Student: The target is 30S ribosomal protein S17 from the Patescibacteria group: MKTYLATVVANKMPKTVVVERVIKKTHPIYKKVLLREHRLKVHTEEPLNIGDVVEIAQTRPLSKDKHFRVVSKVSLEKKV

The starting nanobody, numbered sequentially along its chain, is: EVQLVESGGGLVQAGGSLRLSCVASGIISDYTPMAWYRQPPGNERDWVATIYDDWIVYADSVKGRFTVSRDNAKNTLYLQMNSLEPEDTATYYCWDQNNKIWGQGTLVTVSS

The predicted pose of the binder on its target:
Amino acid sequence: MKTYLATVVANKMPKTVVVERVIKKTHPIYKKVLLREHRLKVHTEEPLNIGDVVEIAQTRPLSKDKHFRVVSKVSLEKKV
Amino acid sequence: EVQLVESGGGLVQAGGSLRLSCVASGIISDYTPMAWYRQPPGNERDWVATIYDDWIVYADSVKGRFTVSRDNAKNTLYLQMNSLEPEDTATYYCWDQNNKIWGQGTLVTVSS
Repeated sequence: MKTYLATVVANKMPKTVVVERVIKKTHPIYKKVLLREHRLKVHTEEPLNIGDVVEIAQTRPLSKDKHFRVVSKVSLEKKV
Repeated sequence: EVQLVESGGGLVQAGGSLRLSCVASGIISDYTPMAWYRQPPGNERDWVATIYDDWIVYADSVKGRFTVSRDNAKNTLYLQMNSLEPEDTATYYCWDQNNKIWGQGTLVTVSS
């Protein structure tokens, strides 16, 4: 199951947040890094705050606009 | 046990710039999601920007004017604020998502 990182930018809808992903693209010839911002609606069963970093995964369509769900809020154990 | 301390706030005229710092008492890394929030006087705390790894996401109201950066060697998160407007007046807070801690805040006042 492939997951992606995204940041919650809106949370006004029931069980739905809008997230933003930043996608790095490297031009195959010029080797320049291009950044693309992509916003999408994502299903969530837990409340999320604007600004949270979450993991999302593709799921079967829940509506025409909703093909992803939140897997977890990013949480890391302390590093040595 | 991790503590966050913001600094760099002050009084500035509209159109001016300030750089805020958030120093962490523990080690922070690229894998620590961190954010800036602000609380205008008499209002709720608003999200400003979030950084994780090299990825930074800004609220629409500050995009193009504010820049976040992180210096892991100094355990410091920065917020560079340019083209400041009176509506940017607020107490600015640093947030560590993993440890669920806030800093004490630093006040920014933008006069017209």

Tutor: All structures and binding effects here come from computation rather than measurement.

Student: What does V57Y do in the binder's CDR2?

Tutor: It is predicted to bind far worse. V57 rests against target T7 and E20, whereas the tyrosine design has no reliable docked arrangement. The ring may be too bulky for that spot.

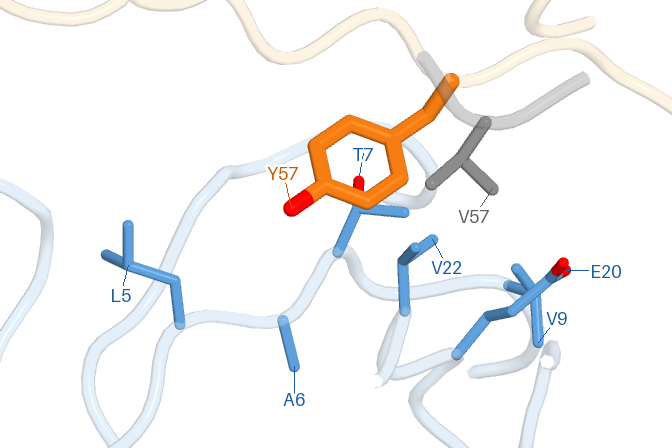
V57Y near target T7 and E20, with the old side chain gray, the new one orange and target residues blue. Only one of the repeated predictions is pictured each time, with dashes for its possible hydrogen bonds; the text follows the consensus of the predictions, so the two can differ.

Student: And Q97Y, in CDR3?

Tutor: Predicted affinity falls sharply. Q97 lies against target D52 and V53 and hydrogen-bonds to the backbone of V53 and V74. Tyrosine probably cannot reproduce those amide bonds, though its placement is too uncertain to tell.

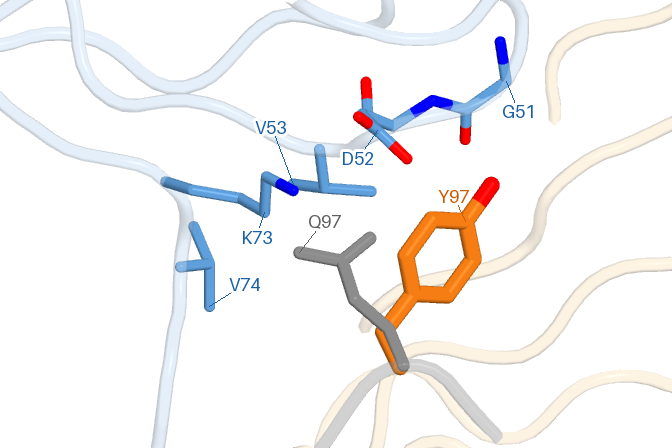
Q97Y, laid onto the earlier design's pose, near target D52, V53 and V74.

Student: How does W55E fare in CDR2?

Tutor: Predicted binding is about the same. Tryptophan covers target V22 and K24, while glutamate only grazes V22, and binder W47 picks up target T7. The large ring seems dispensable here, but the starting design remains the baseline.

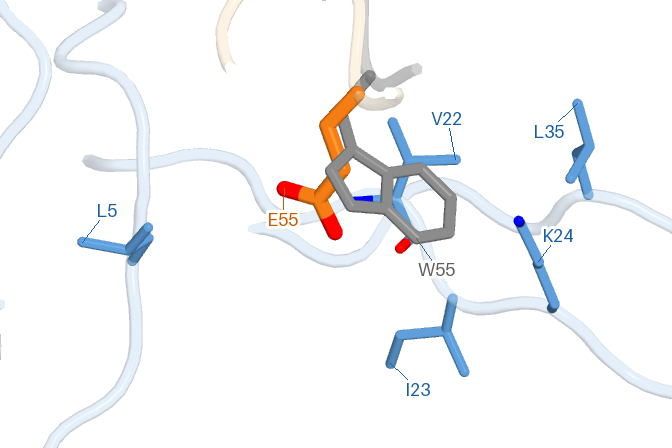
W55E beside target V22 and K24.

Student: What about P33I+I56L, spanning CDR1 and CDR2?

Tutor: That is a much poorer predicted binder. In the baseline, P33 sits against target V53 and V74, and I56 just brushes V22. The new design has no dependable binding mode, and I cannot divide the blame between the substitutions.

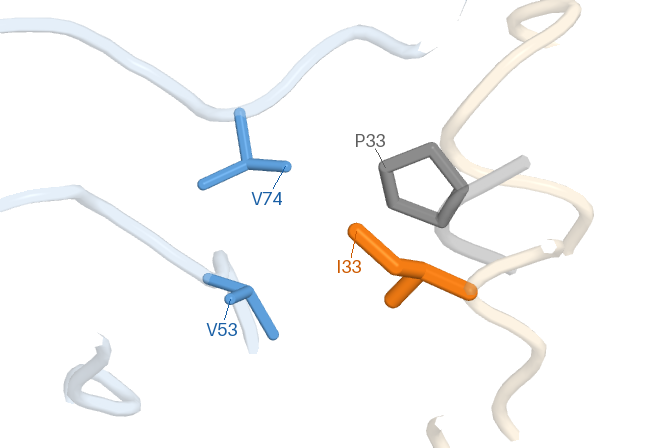
P33I near target V53 and V74.

Student: What happens with D54W+W55H in CDR2?

Tutor: The pair is predicted to boost binding and becomes the baseline. Position 54 trades a salt bridge with target K24 for packing against V22, K24 and L35. H55 leaves V22 and K24 to touch A6 and hydrogen-bond to T7. Binder W47 also gains target T7, and binder K63 forms a salt bridge with E20. Plausibly tryptophan covers the greasy patch while histidine supplies a polar partner, but neither can be credited alone.

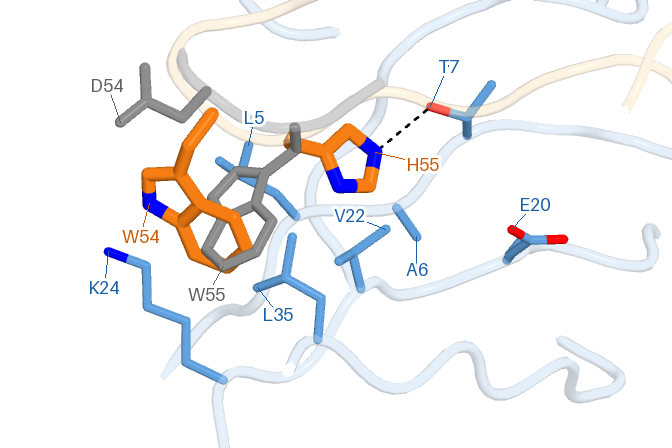
D54W+W55H with target A6, T7, V22, K24 and L35.

Student: On that baseline, what does Y31F+Y52H do in CDR1 and CDR2?

Tutor: Predicted affinity hardly moves, so neither is kept. Position 31 has no lasting target contact with either ring. H52 retains the tyrosine's contacts with target L5 and V53 but loses V74, and binder H55 lets go of A6 and T7. Those losses appear tolerable.

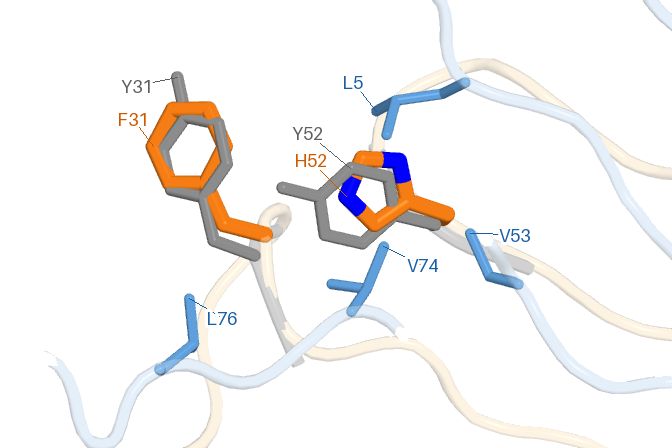
Y31F+Y52H, with target L5, V53 and V74.

Student: And Q97Y in this background?

Tutor: It is predicted to bind worse. Tyrosine still touches target V53, but its backbone hydrogen bond goes to G51 instead of V53. Binder Y52 gains a bond to the L5 backbone and W54 reaches I23, yet P33 loses V53 and V74, and framework Y37 loses its bond to the I50 backbone. The ring seems to unsettle neighboring contacts.

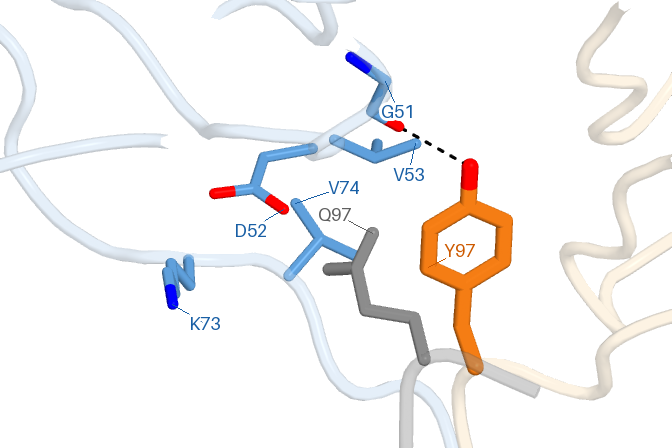
Q97Y near target G51, V53 and V74.

Student: What comes of T50V+Y58T in CDR2?

Tutor: Together they are predicted to diminish binding. Valine keeps target T7 and adds V53, but lacks the hydroxyl to maintain threonine's hydrogen bond to the G51 backbone. Position 58 loses a faint contact with R39, binder Y52 loses V74, and H55 loses A6 and T7. The missing hydroxyl is a reasonable suspect, although this design does not isolate it.

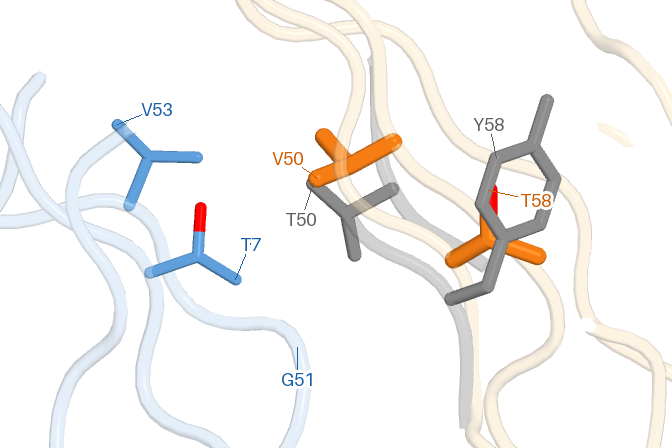
T50V+Y58T, with target T7, G51 and V53.

Student: How about Y52E?

Tutor: Predicted affinity falls. Tyrosine lies across target L5, V53 and V74, while glutamate merely skims the first two. Binder H55 also loses A6 and T7, but that happens with Y31F+Y52H at no apparent cost. A likelier problem is placing a charge beside nonpolar side chains.

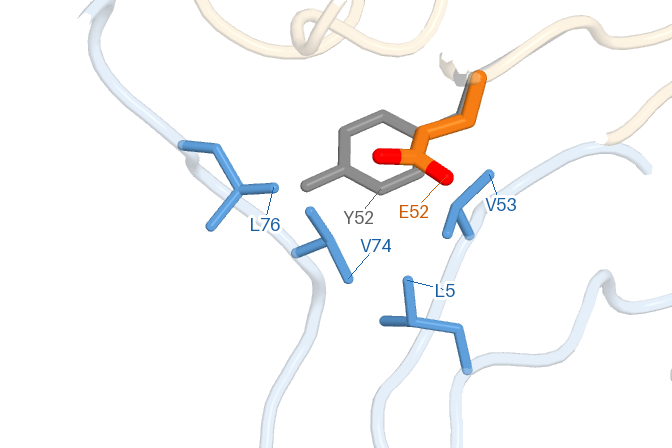
Y52E beside target L5, V53 and V74.

Student: What does V57R do?

Tutor: It gives a poorer predicted binder. Arginine keeps valine's contacts with target T7 and E20, reaches V22 and E37, and forms salt bridges with both glutamates. Binder H55 gains L5 and V53, while W54 loses L35. Those contacts do not readily explain the drop. Given the tyrosine result, this position may favor a compact residue, even where a longer one can pair charges.

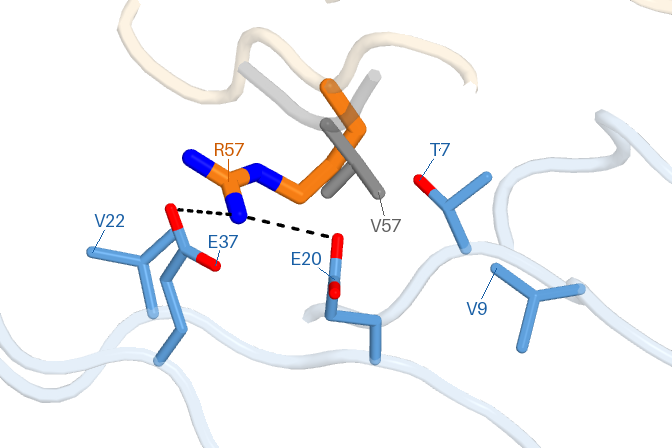
V57R among target T7, E20, V22 and E37.

Student: And P33I by itself?

Tutor: It is predicted to bind worse than the baseline. Isoleucine holds target V53 but loses proline's contact with V74. Binder Y52 loses V74 too, and H55 loses A6 and T7. Both residues are nonpolar, so proline's shape or its restraint on the loop is probably what matters.

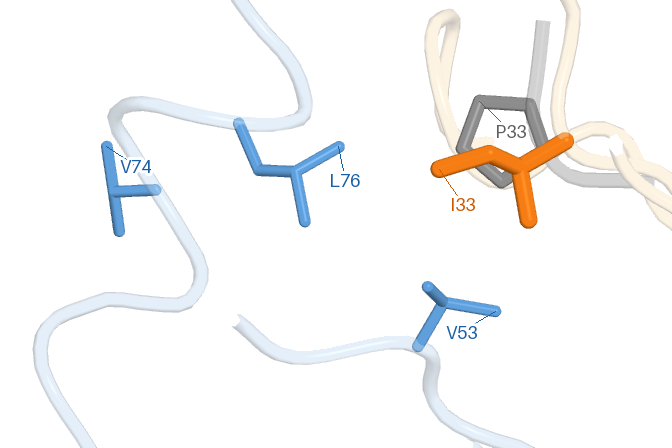
P33I next to target V53 and V74.

Student: What is the effect of Y52F?

Tutor: Predicted binding is essentially unchanged, and the baseline stays. Phenylalanine covers target L5, V53 and V74 just as tyrosine does, which suggests the hydroxyl adds little in this background.

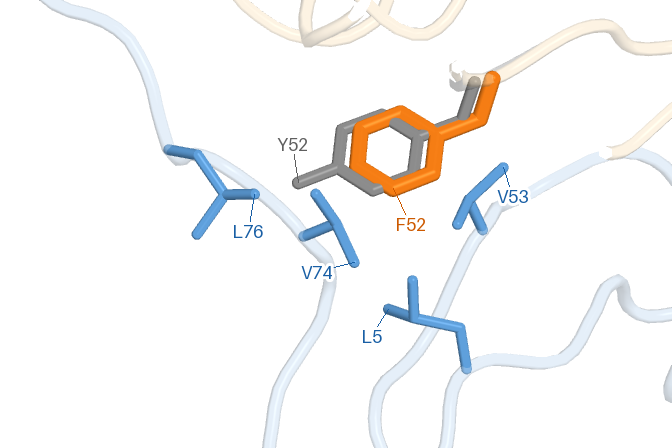
Y52F with target L5, V53 and V74.

Student: And Y52Q?

Tutor: It is predicted to bind about as well as the baseline and is not adopted. Glutamine loses target V74 and only brushes L5 and V53, much like glutamate. Gains elsewhere may compensate: binder W54 reaches I23, and N98 hydrogen-bonds to S75 and the L76 backbone. So a ring is not essential, and the contrast with glutamate points to negative charge as the liability.

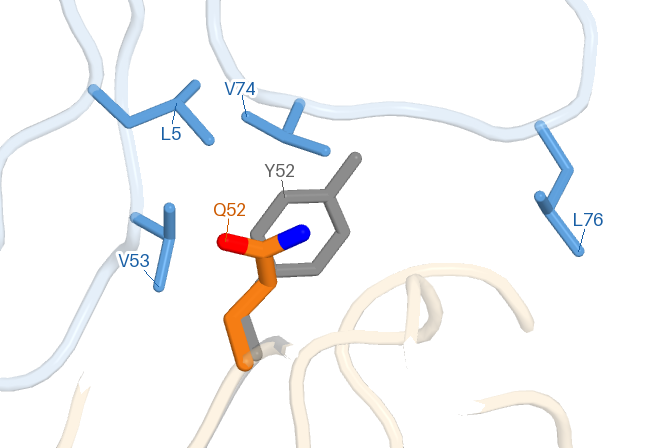
Y52Q near target L5, V53 and V74.

Student: What about T32Q in CDR1?

Tutor: Predicted affinity stays level, so threonine remains. T32 has no persistent target contact, and the longer glutamine just grazes target L76, apparently too lightly to matter.

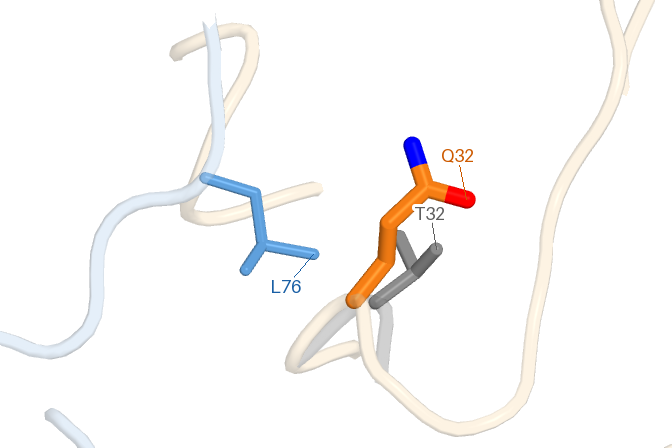
T32Q near target L76.

Student: How does T50S fare?

Tutor: It is a better predicted binder and becomes the baseline. Serine gives up threonine's packing against target T7 but keeps the hydrogen bond to the G51 backbone, and binder H55 gains L5. Removing the methyl may let CDR2 settle more comfortably. That fits the idea that the hydroxyl, absent in valine, is the useful part.

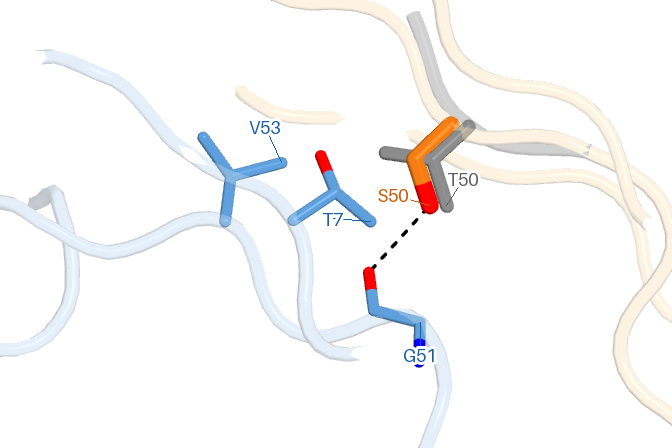
T50S with target T7, G51 and V53.

Student: What does N98I do in CDR3?

Tutor: Predicted affinity rises, and this design takes over as the baseline. Asparagine touches target S75 and hydrogen-bonds to the L76 backbone. Isoleucine gives up that bond and nestles against V74, S75 and L76, a largely nonpolar stretch that probably suits it better. Binder Y31 also gains target K78, T32 hydrogen-bonds to E77, and Q97 reaches K73, so the benefit may extend along the target's C-terminal tail.

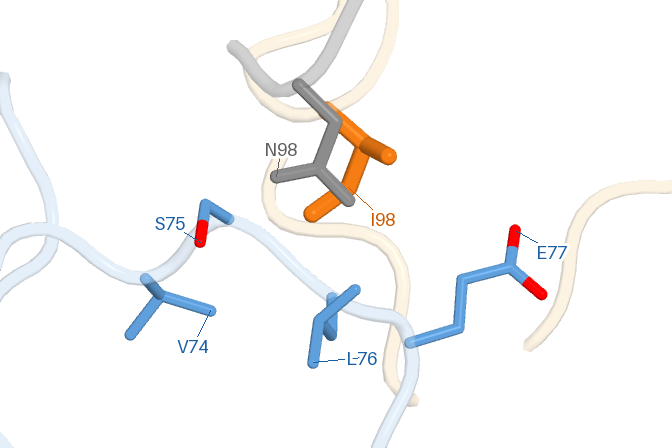
N98I beside target V74, S75 and L76.

Student: And Y31D in CDR1?

Tutor: It is predicted to diminish binding. Tyrosine now lies against target K78 and K79, whereas aspartate makes only glancing contact with K79 and forms no salt bridge. Binder T32 also loses its bond to E77. Lysines have long hydrocarbon stems, and a ring resting on them seems more useful here than a short opposite charge.

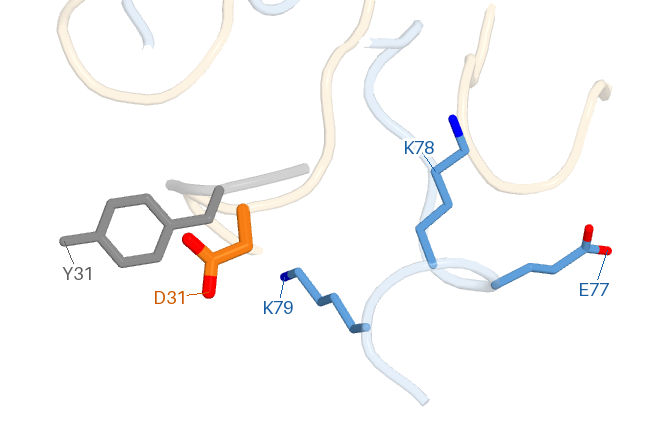
Y31D near target E77, K78 and K79.

Student: Which design is best overall?

Tutor: The one carrying T50S+D54W+W55H+N98I, which is predicted to bind far better than the start and has a confidently modelled interface.

Its sequence is: EVQLVESGGGLVQAGGSLRLSCVASGIISDYTPMAWYRQPPGNERDWVASIYDWHIVYADSVKGRFTVSRDNAKNTLYLQMNSLEPEDTATYYCWDQINKIWGQGTLVTVSS

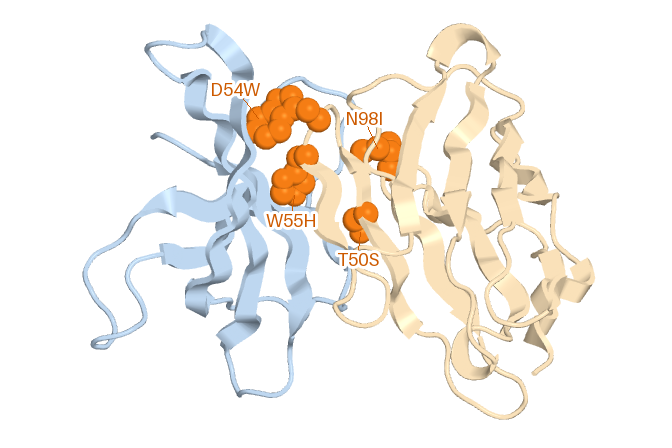
The final complex, with the target pale blue, the binder pale orange and side chains that differ from the start as orange spheres.

Student: So what does this target want from a binder?

Tutor: The predictions favor nonpolar cover over its strands and tail, together with hydrogen bonds to its backbone. Binder P33 sits on target V53 and V74, and I98 on V74 through L76. W54 covers V22, K24 and L35, and comes paired with H55, which bonds to T7. Y31 rests on the tail lysines, while T32 bonds to E77.

For backbone bonds, they favor a small hydroxyl residue at binder position 50, facing target G51, and glutamine at 97, facing V53 and V74. Position 57 does best with compact valine. Position 52 accepts several neutral residues beside target L5 and V53, although in the final model its tyrosine also bonds to the backbone of K78 and V80.

The framework contributes contacts that no substitution tests directly. Binder Y37 bonds to the target I50 backbone, W47 covers T7, V9, I50 and G51, D60 pairs with R39, and K63 pairs with E20 and E37.

The predictions argue against tyrosine at 97, large side chains at 57, isoleucine in place of P33, the T50V+Y58T pair, and acidic residues at 52 or 31. They also suggest that extra salt bridges are no substitute for a side chain that fits.